# Side-chain substitutions in a minibinder against a Geobacteraceae archease domain-containing protein

The target was an archease domain-containing protein from Geobacteraceae.

Target sequence: MPYQYRGDIAHADVAFDAWAKTLEELFRDAARATVQVMAENLEGIRRSQTVEVKLTQENEEMLLFDFLNELIFYKDARRLLLLPAELTIMRGESGVELRGTLQGEEIDPARHEMNTDVKAVTMLRYAVEKTDEGWRATVVLDV

Starting binder sequence: MKKKKKRKLKLKKKLSKLVKYASKKMKEVIELIEKEGDKNKDEEKKPLILTAIKQYRRIIYKHIIYVFLEQ

In silico complex, binder last:
Amino acid sequence: MPYQYRGDIAHADVAFDAWAKTLEELFRDAARATVQVMAENLEGIRRSQTVEVKLTQENEEMLLFDFLNELIFYKDARRLLLLPAELTIMRGESGVELRGTLQGEEIDPARHEMNTDVKAVTMLRYAVEKTDEGWRATVVLDV
Amino acid sequence: MKKKKKRKLKLKKKLSKLVKYASKKMKEVIELIEKEGDKNKDEEKKPLILTAIKQYRRIIYKHIIYVFLEQ
């Protein structure tokens, strides 16, 4: 869905823009962009395992940063490729909270068409902005 | 010249945000260690804790490198 990789802002790393009408959709778009760097065949990732997720951050920008790094964490800790299933983001007075589920499976190199490893999300050019038509983000991944 | 200095300042501000983020996540790890009195749960959490620590270290290190190279 709406994201686009950028070759003009990072030489050795991978960057993308994402945009959506809602914050939850933006998180879904950014998650897909991040995982697709590692597994070109997103459709080949079976949803056989479910992981619950709850994250709290001061603002939406840091919440997405935390969320994308959570995906990378499970890939490193459990060899688990996860994509968002249920996501709800609620803003309170002291910050924003994400709750939901991630679904996926253990890495299968041939079926997933594994490619580039993503080591981390960086703060280089990192931005999340509310726009008149929704939300947009720019992300540079450490590969 | 002015654009390069302004860009470096933006990178340092982002480094400050990153340090704050890593501190919060590390505090959460520490709280998990201090809260657990059950040895069985400690064994299950150790690989996850070590992986998280490696990730936070990688994130900070990479950003410091970026700040350094942009000088």

All structures and outcomes described here were computational predictions, and none was measured in a laboratory.

## K25→M

The K25→M variant was predicted to bind far less tightly than the starting design. Binder K25, in the first helix, had formed a salt bridge with target D66, whereas the methionine variant could not be placed reliably on the target. This acidic surface appeared to need a positive partner.

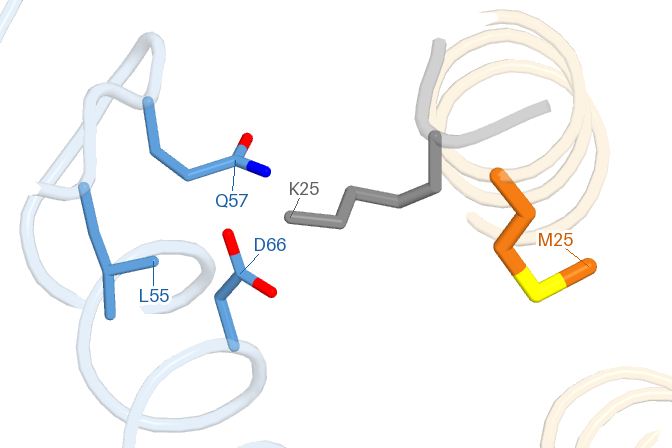
K25→M beside target L55, Q57 and D66, with the old side chain gray, the new one orange and target residues blue. Throughout, dashed lines are the polar contacts of just the one model drawn; a bond that most other predictions lack is treated as absent in the text.

## L18→H

The verdict on L18→H was much poorer predicted binding, and the starting design was retained. Binder L18 had rested against target F65 and M123; with histidine, no dependable complex emerged. A polar ring was probably ill suited to this hydrophobic patch.

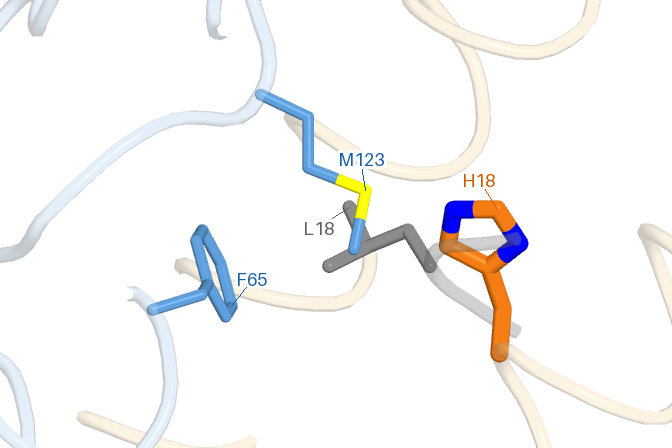
L18→H beside target F65 and M123.

## K2→S and P47→R

Predicted binding rose with K2→S and P47→R, and this variant became the working design. Neither original residue had touched the target consistently, nor did the new serine. Binder R47, in the second helix, hydrogen-bonded to the backbone of target A77, and binder E44 gained a salt bridge with target R78, although binder K14, K17 and K20 lost polar contacts. Removing proline may also have steadied the helix, but neither substitution was tested alone.

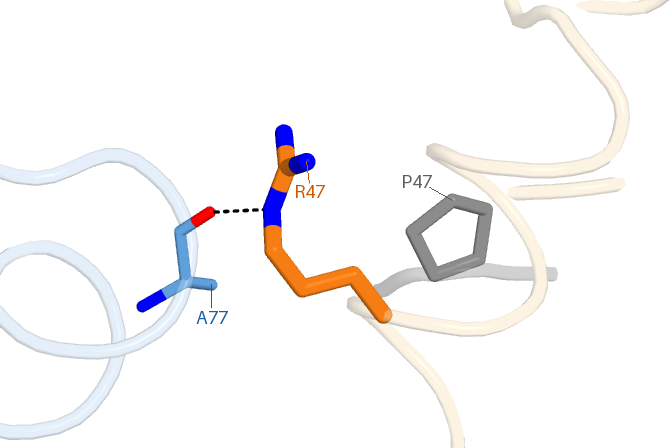
P47→R beside target A77.

## E36→Y and R47→I

The variant carrying E36→Y and R47→I was expected to bind about as well as the working design and was not adopted. Tyrosine gave up the salt bridge from binder E36 to target R78, and isoleucine only grazed target A77. Binder K17 and K20 regained salt bridges with target E61 and E58, which may have compensated.

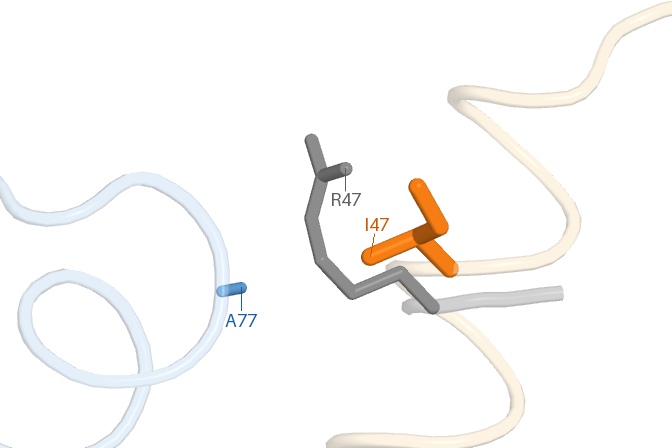
R47→I beside target A77.

## Y21→F

For Y21→F, the prediction was essentially unaffected binding, so tyrosine stayed. Phenylalanine preserved the packing against target M62, F65 and D66 but lost the contact with target Q57 and the hydrogen bond to D66. The hydroxyl therefore seemed dispensable.

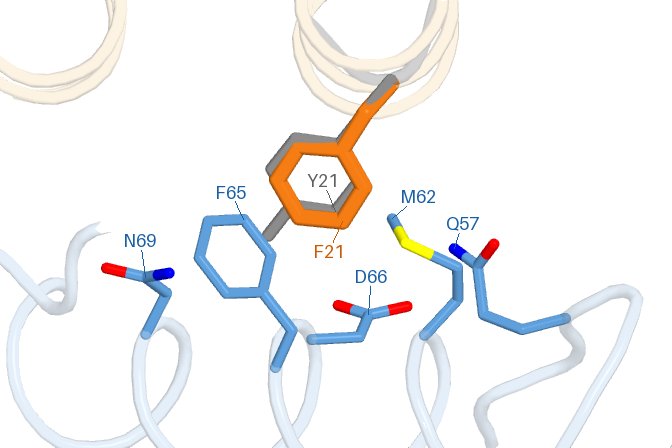
Y21→F among target Q57, M62, F65, D66 and N69.

## K17→E and I59→T

Modelled binding dropped with K17→E and I59→T, and both were discarded. Binder K17 had lightly touched target E58 and E61, whereas glutamate placed a like charge near E61. Binder I59 had packed against target F65 and A120, while threonine instead hydrogen-bonded to the backbone of target V121. Charge repulsion, lost hydrophobic packing or both could have been responsible.

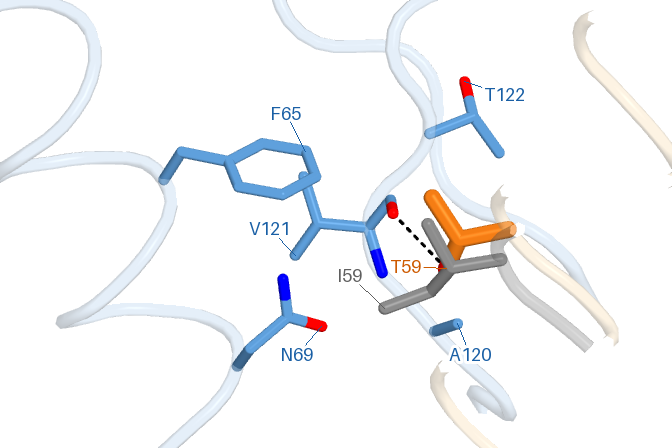
I59→T near target F65, A120 and V121.

## V29→L and Q55→S

The V29→L and Q55→S variant was predicted to bind much less tightly than the working design and was rejected. Both original residues had contacted target F73, and binder Q55 had hydrogen-bonded to the side chain and backbone of target N69. The variant had no reliable binding arrangement. Serine may have been too short, or leucine too bulky beside F73.

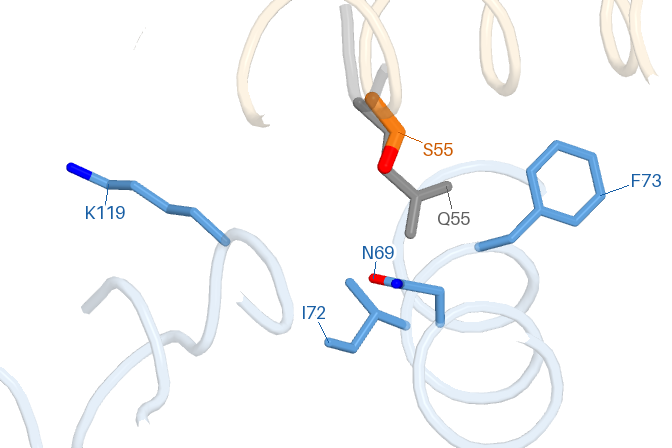
Q55→S near target N69, I72, F73 and K119.

## L18→R and A52→V

The result for L18→R and A52→V was far poorer predicted binding, and neither was kept. No convincing complex formed. Arginine brought a charge to the position facing target F65 and M123, a plausible liability, while valine enlarged binder A52, which had only brushed target F73. Their effects could not be separated.

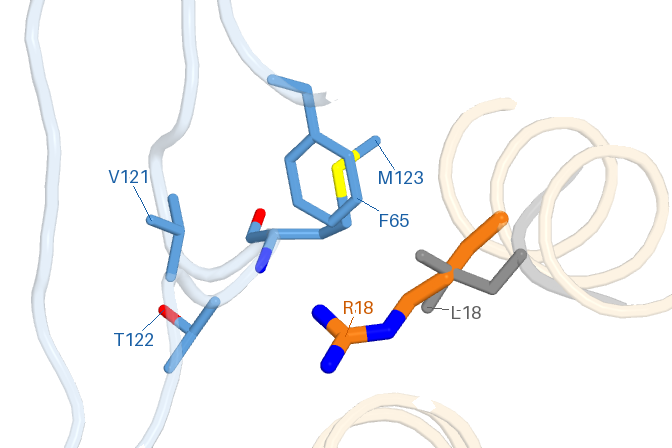
L18→R near target F65 and M123.

## L32→M

Computed binding stayed about level with L32→M, leaving the working design unchanged. Binder L32 had made marginal contact with target R78, whereas methionine reached target F73. Further packing on that ring from this position brought no evident benefit.

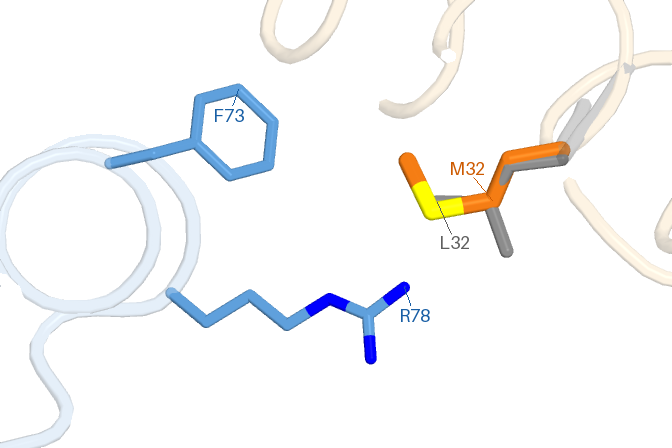
L32→M near target F73 and R78.

## K24→R and R58→F

The variant with K24→R and R58→F was expected to bind less tightly than the working design and was set aside. Binder position 24 exchanged a hydrogen bond to the backbone of target T56 for one to target Q57. Phenylalanine still packed against target K119 and removed the like-charge pairing there, but forfeited the salt bridge from binder R58 to target D142. That loss may have mattered, although binder E44 and R47 also lost their polar contacts.

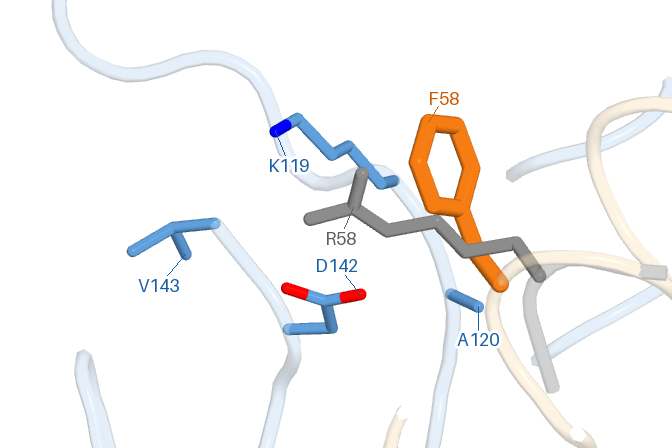
R58→F near target K119, A120 and D142.

## K17→Y and I59→Y

The assessment of K17→Y and I59→Y was much poorer predicted binding, so neither was carried forward. The light contacts of binder K17 with target E58 and E61, and the packing of binder I59 on target F65 and A120, gave way to an uncertain complex. Tyrosine may have been too large at either site.

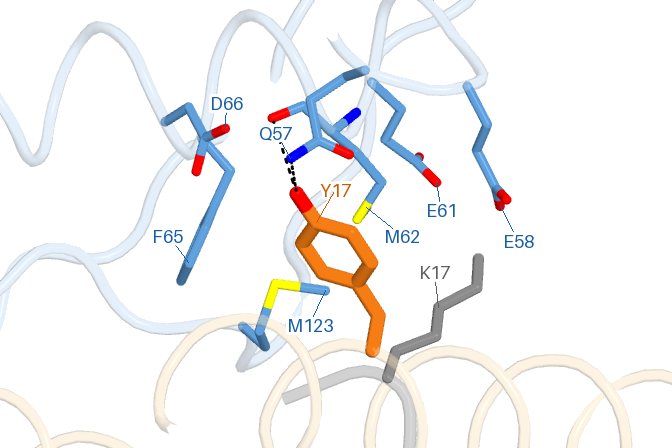
K17→Y near target E58, E61, M62 and F65.

## E36→W

Predicted binding fell sharply with E36→W, and glutamate was retained. The variant could not be positioned with confidence. Losing the salt bridge to target R78 was an incomplete explanation, since the earlier tyrosine variant had also lacked it. The greater bulk of tryptophan may have contributed.

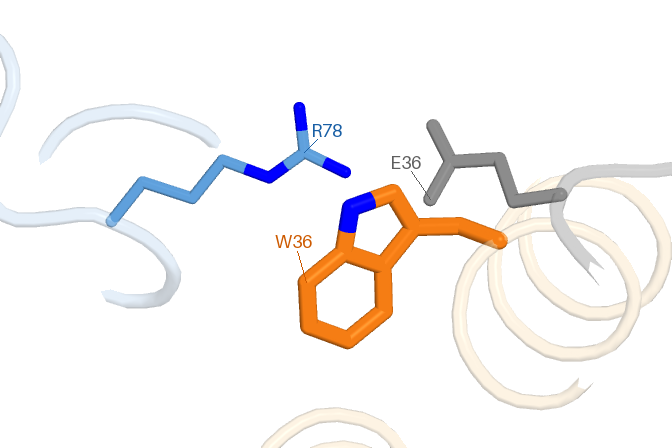
E36→W beside target R78, with the variant laid onto the earlier design's pose.

## K25→P and V29→G

The K25→P and V29→G variant was predicted to bind far less tightly than the working design and was rejected. Binder K25 had formed salt bridges with target D66 and E70, and binder V29 had packed on target F73. No trustworthy complex remained. Besides removing these side chains, proline and glycine probably destabilized the first helix.

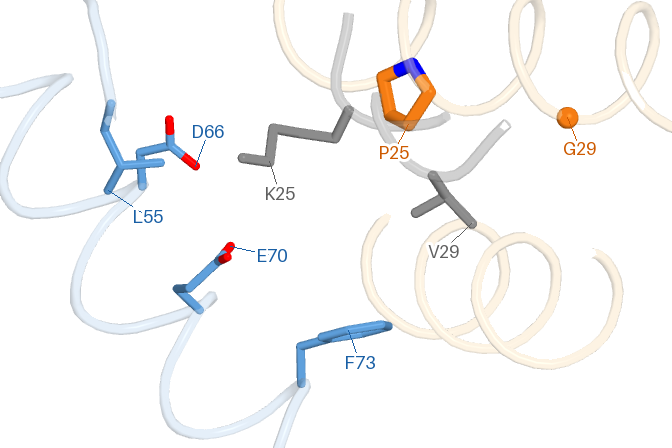
K25→P and V29→G near target D66, E70 and F73.

## Q71→L

For Q71→L, predicted binding was about the same, and the substitution was not adopted. Neither glutamine nor leucine at the binder's C-terminus made lasting contact with the target, consistent with a position outside the interface.

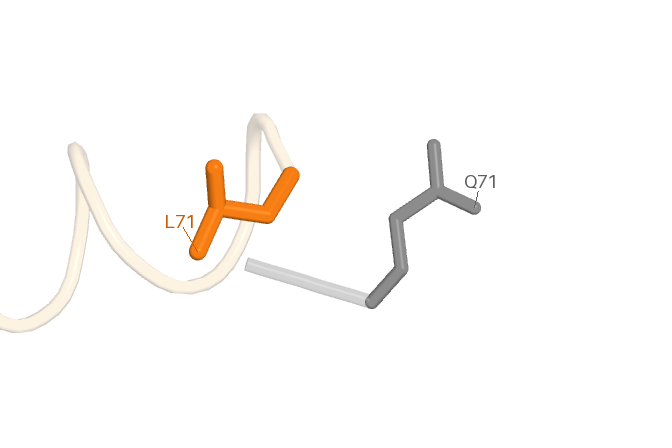
Q71→L, with the old binder laid onto the new pose and no target residue close enough to be drawn.

## L18→F and A52→S

Modelled binding dropped steeply with L18→F and A52→S, and both were discarded. Phenylalanine still packed on target F65 and M123, and serine, like alanine, scarcely touched target F73. Binder K24 lost its hydrogen bond to the backbone of target T56 and binder K25 its packing on target D66, while binder K17 gained a salt bridge with target E61. These modest shifts did not readily explain so large a decline.

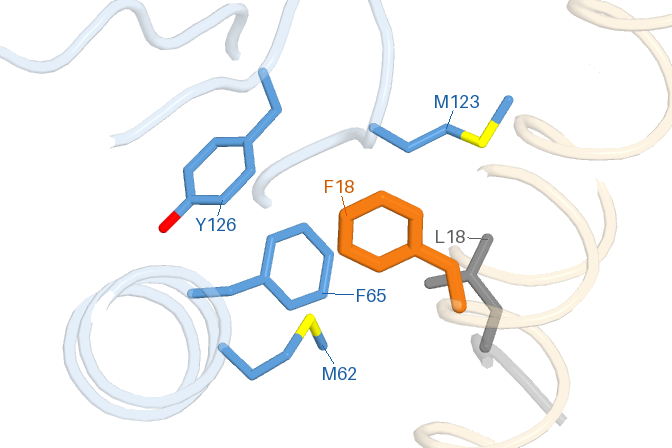
L18→F among target M62, F65, M123 and Y126.

## K17→H and Q55→F

The variant bearing K17→H and Q55→F was expected to bind much less tightly than the working design and was not kept. It lacked a well-defined position on the target. Histidine largely removed a positive charge near target E58 and E61, while phenylalanine replaced the hydrogen bonds to target N69 with a rigid ring that may have fitted poorly beside target F73.

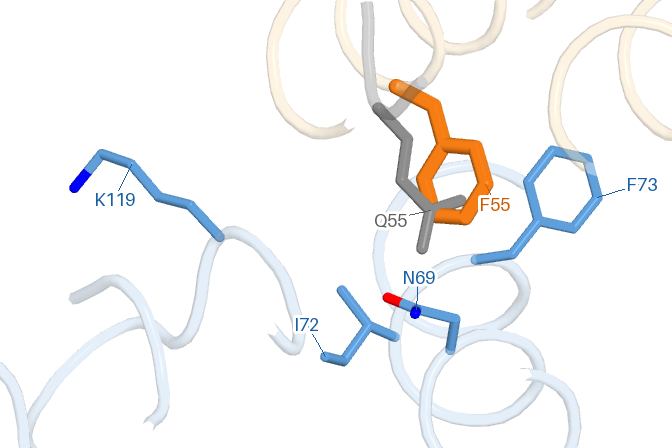
Q55→F near target N69, I72, F73 and K119.

## T51→V and Q55→M

The outcome of T51→V and Q55→M was improved predicted binding, and both entered the working design. Valine kept the contacts of threonine with target F73, D76 and A77, presenting a methyl group in place of a hydroxyl. Methionine surrendered the hydrogen bonds to target N69 but packed against target N69, I72 and F73. The pair probably suited this largely hydrophobic surface better, although neither could be credited individually.

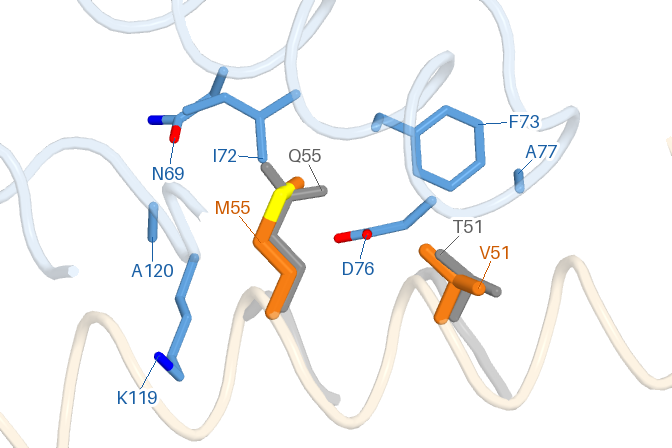
T51→V and Q55→M near target N69, I72, F73, D76 and A77.

## Y21→M

Predicted binding rose with Y21→M, which joined the working design. Methionine retained the packing against target M62, F65 and D66 without the hydrogen bond to D66. Binder K24 left the backbone of target T56 and took over the D66 salt bridge from binder K25, which now packed on target F73; binder K17 paired with target E58. Because phenylalanine had earlier been neutral, the gain probably reflected a slimmer, more flexible side chain rather than removal of the hydroxyl alone.

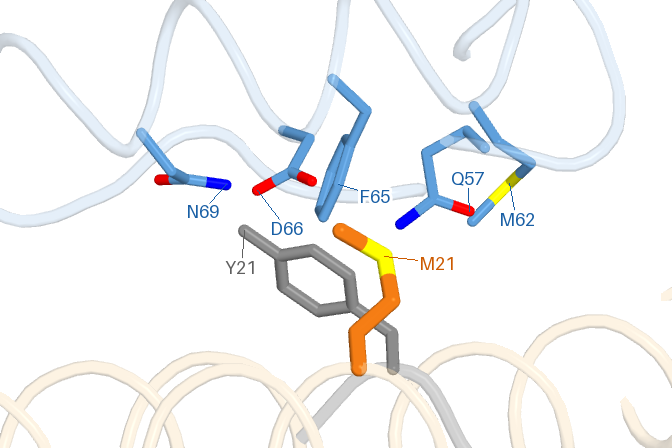
Y21→M among target Q57, M62, F65, D66 and N69.

## M21→Y and M26→L

The M21→Y and M26→L variant was predicted to bind less tightly than the working design and was not adopted. Tyrosine recovered its hydrogen bond to target D66 and touched target Q57, and the neighboring binder lysines reverted to their earlier contacts. Binder position 26 made no persistent target contact with either residue. The result agreed with a preference for methionine at position 21, although an effect of M26→L could not be excluded.

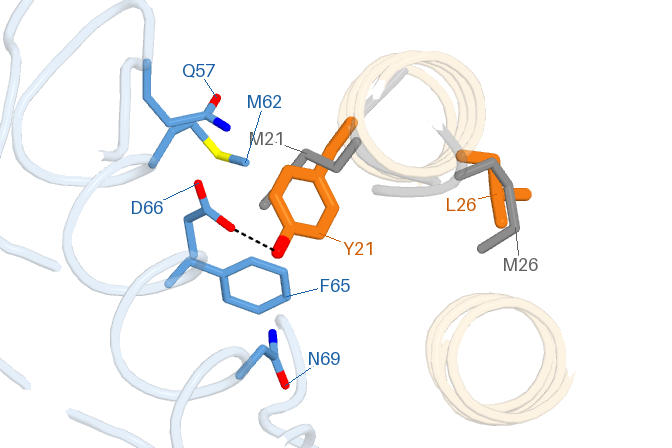
M21→Y among target Q57, M62, F65, D66 and N69.

## The resulting binder

The best design carried K2→S, Y21→M, P47→R, T51→V and Q55→M. It had a confidently modelled interface and was predicted to bind far better than the starting design.

Final binder sequence: MSKKKKRKLKLKKKLSKLVKMASKKMKEVIELIEKEGDKNKDEEKKRLILVAIKMYRRIIYKHIIYVFLEQ

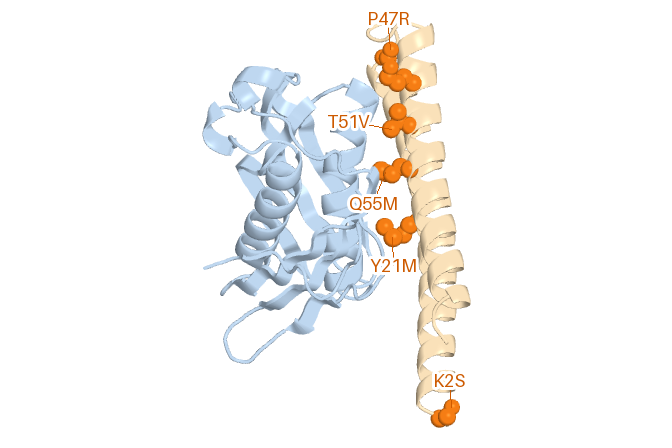
The whole final complex, with the target pale blue, the binder pale orange and side chains that differ from the start shown as orange spheres.

## What the predictions favored

The predictions favored moderately sized nonpolar side chains on two target patches. Binder L18 and M21 covered the patch formed by target M62, F65 and M123, with binder I59 nearby on target A120. Binder V29, L48, V51, A52 and M55 surrounded target F73. Flexible methionine was favored at binder position 21 and, together with V51, at position 55, even at the expense of hydrogen bonds.

Around these patches, the preferred design offered complementary charge: binder K17, K24 and K25 for target E58, D66 and E70, respectively; binder R58 and K62 for target D142, with K62 also reaching target D13; and binder E36 for target R78. Binder position 47 appeared to accept arginine or isoleucine beside target A77.

The clearest changes to avoid, each disfavored on its own, were histidine at binder position 18, methionine at 25 and tryptophan at 36. Evidence from paired substitutions also argued, less decisively, against other replacements of binder L18, an acidic residue at 17, aromatic rings at 55, 58 or 59, short polar residues at 55 or 59, and proline or glycine within the first helix.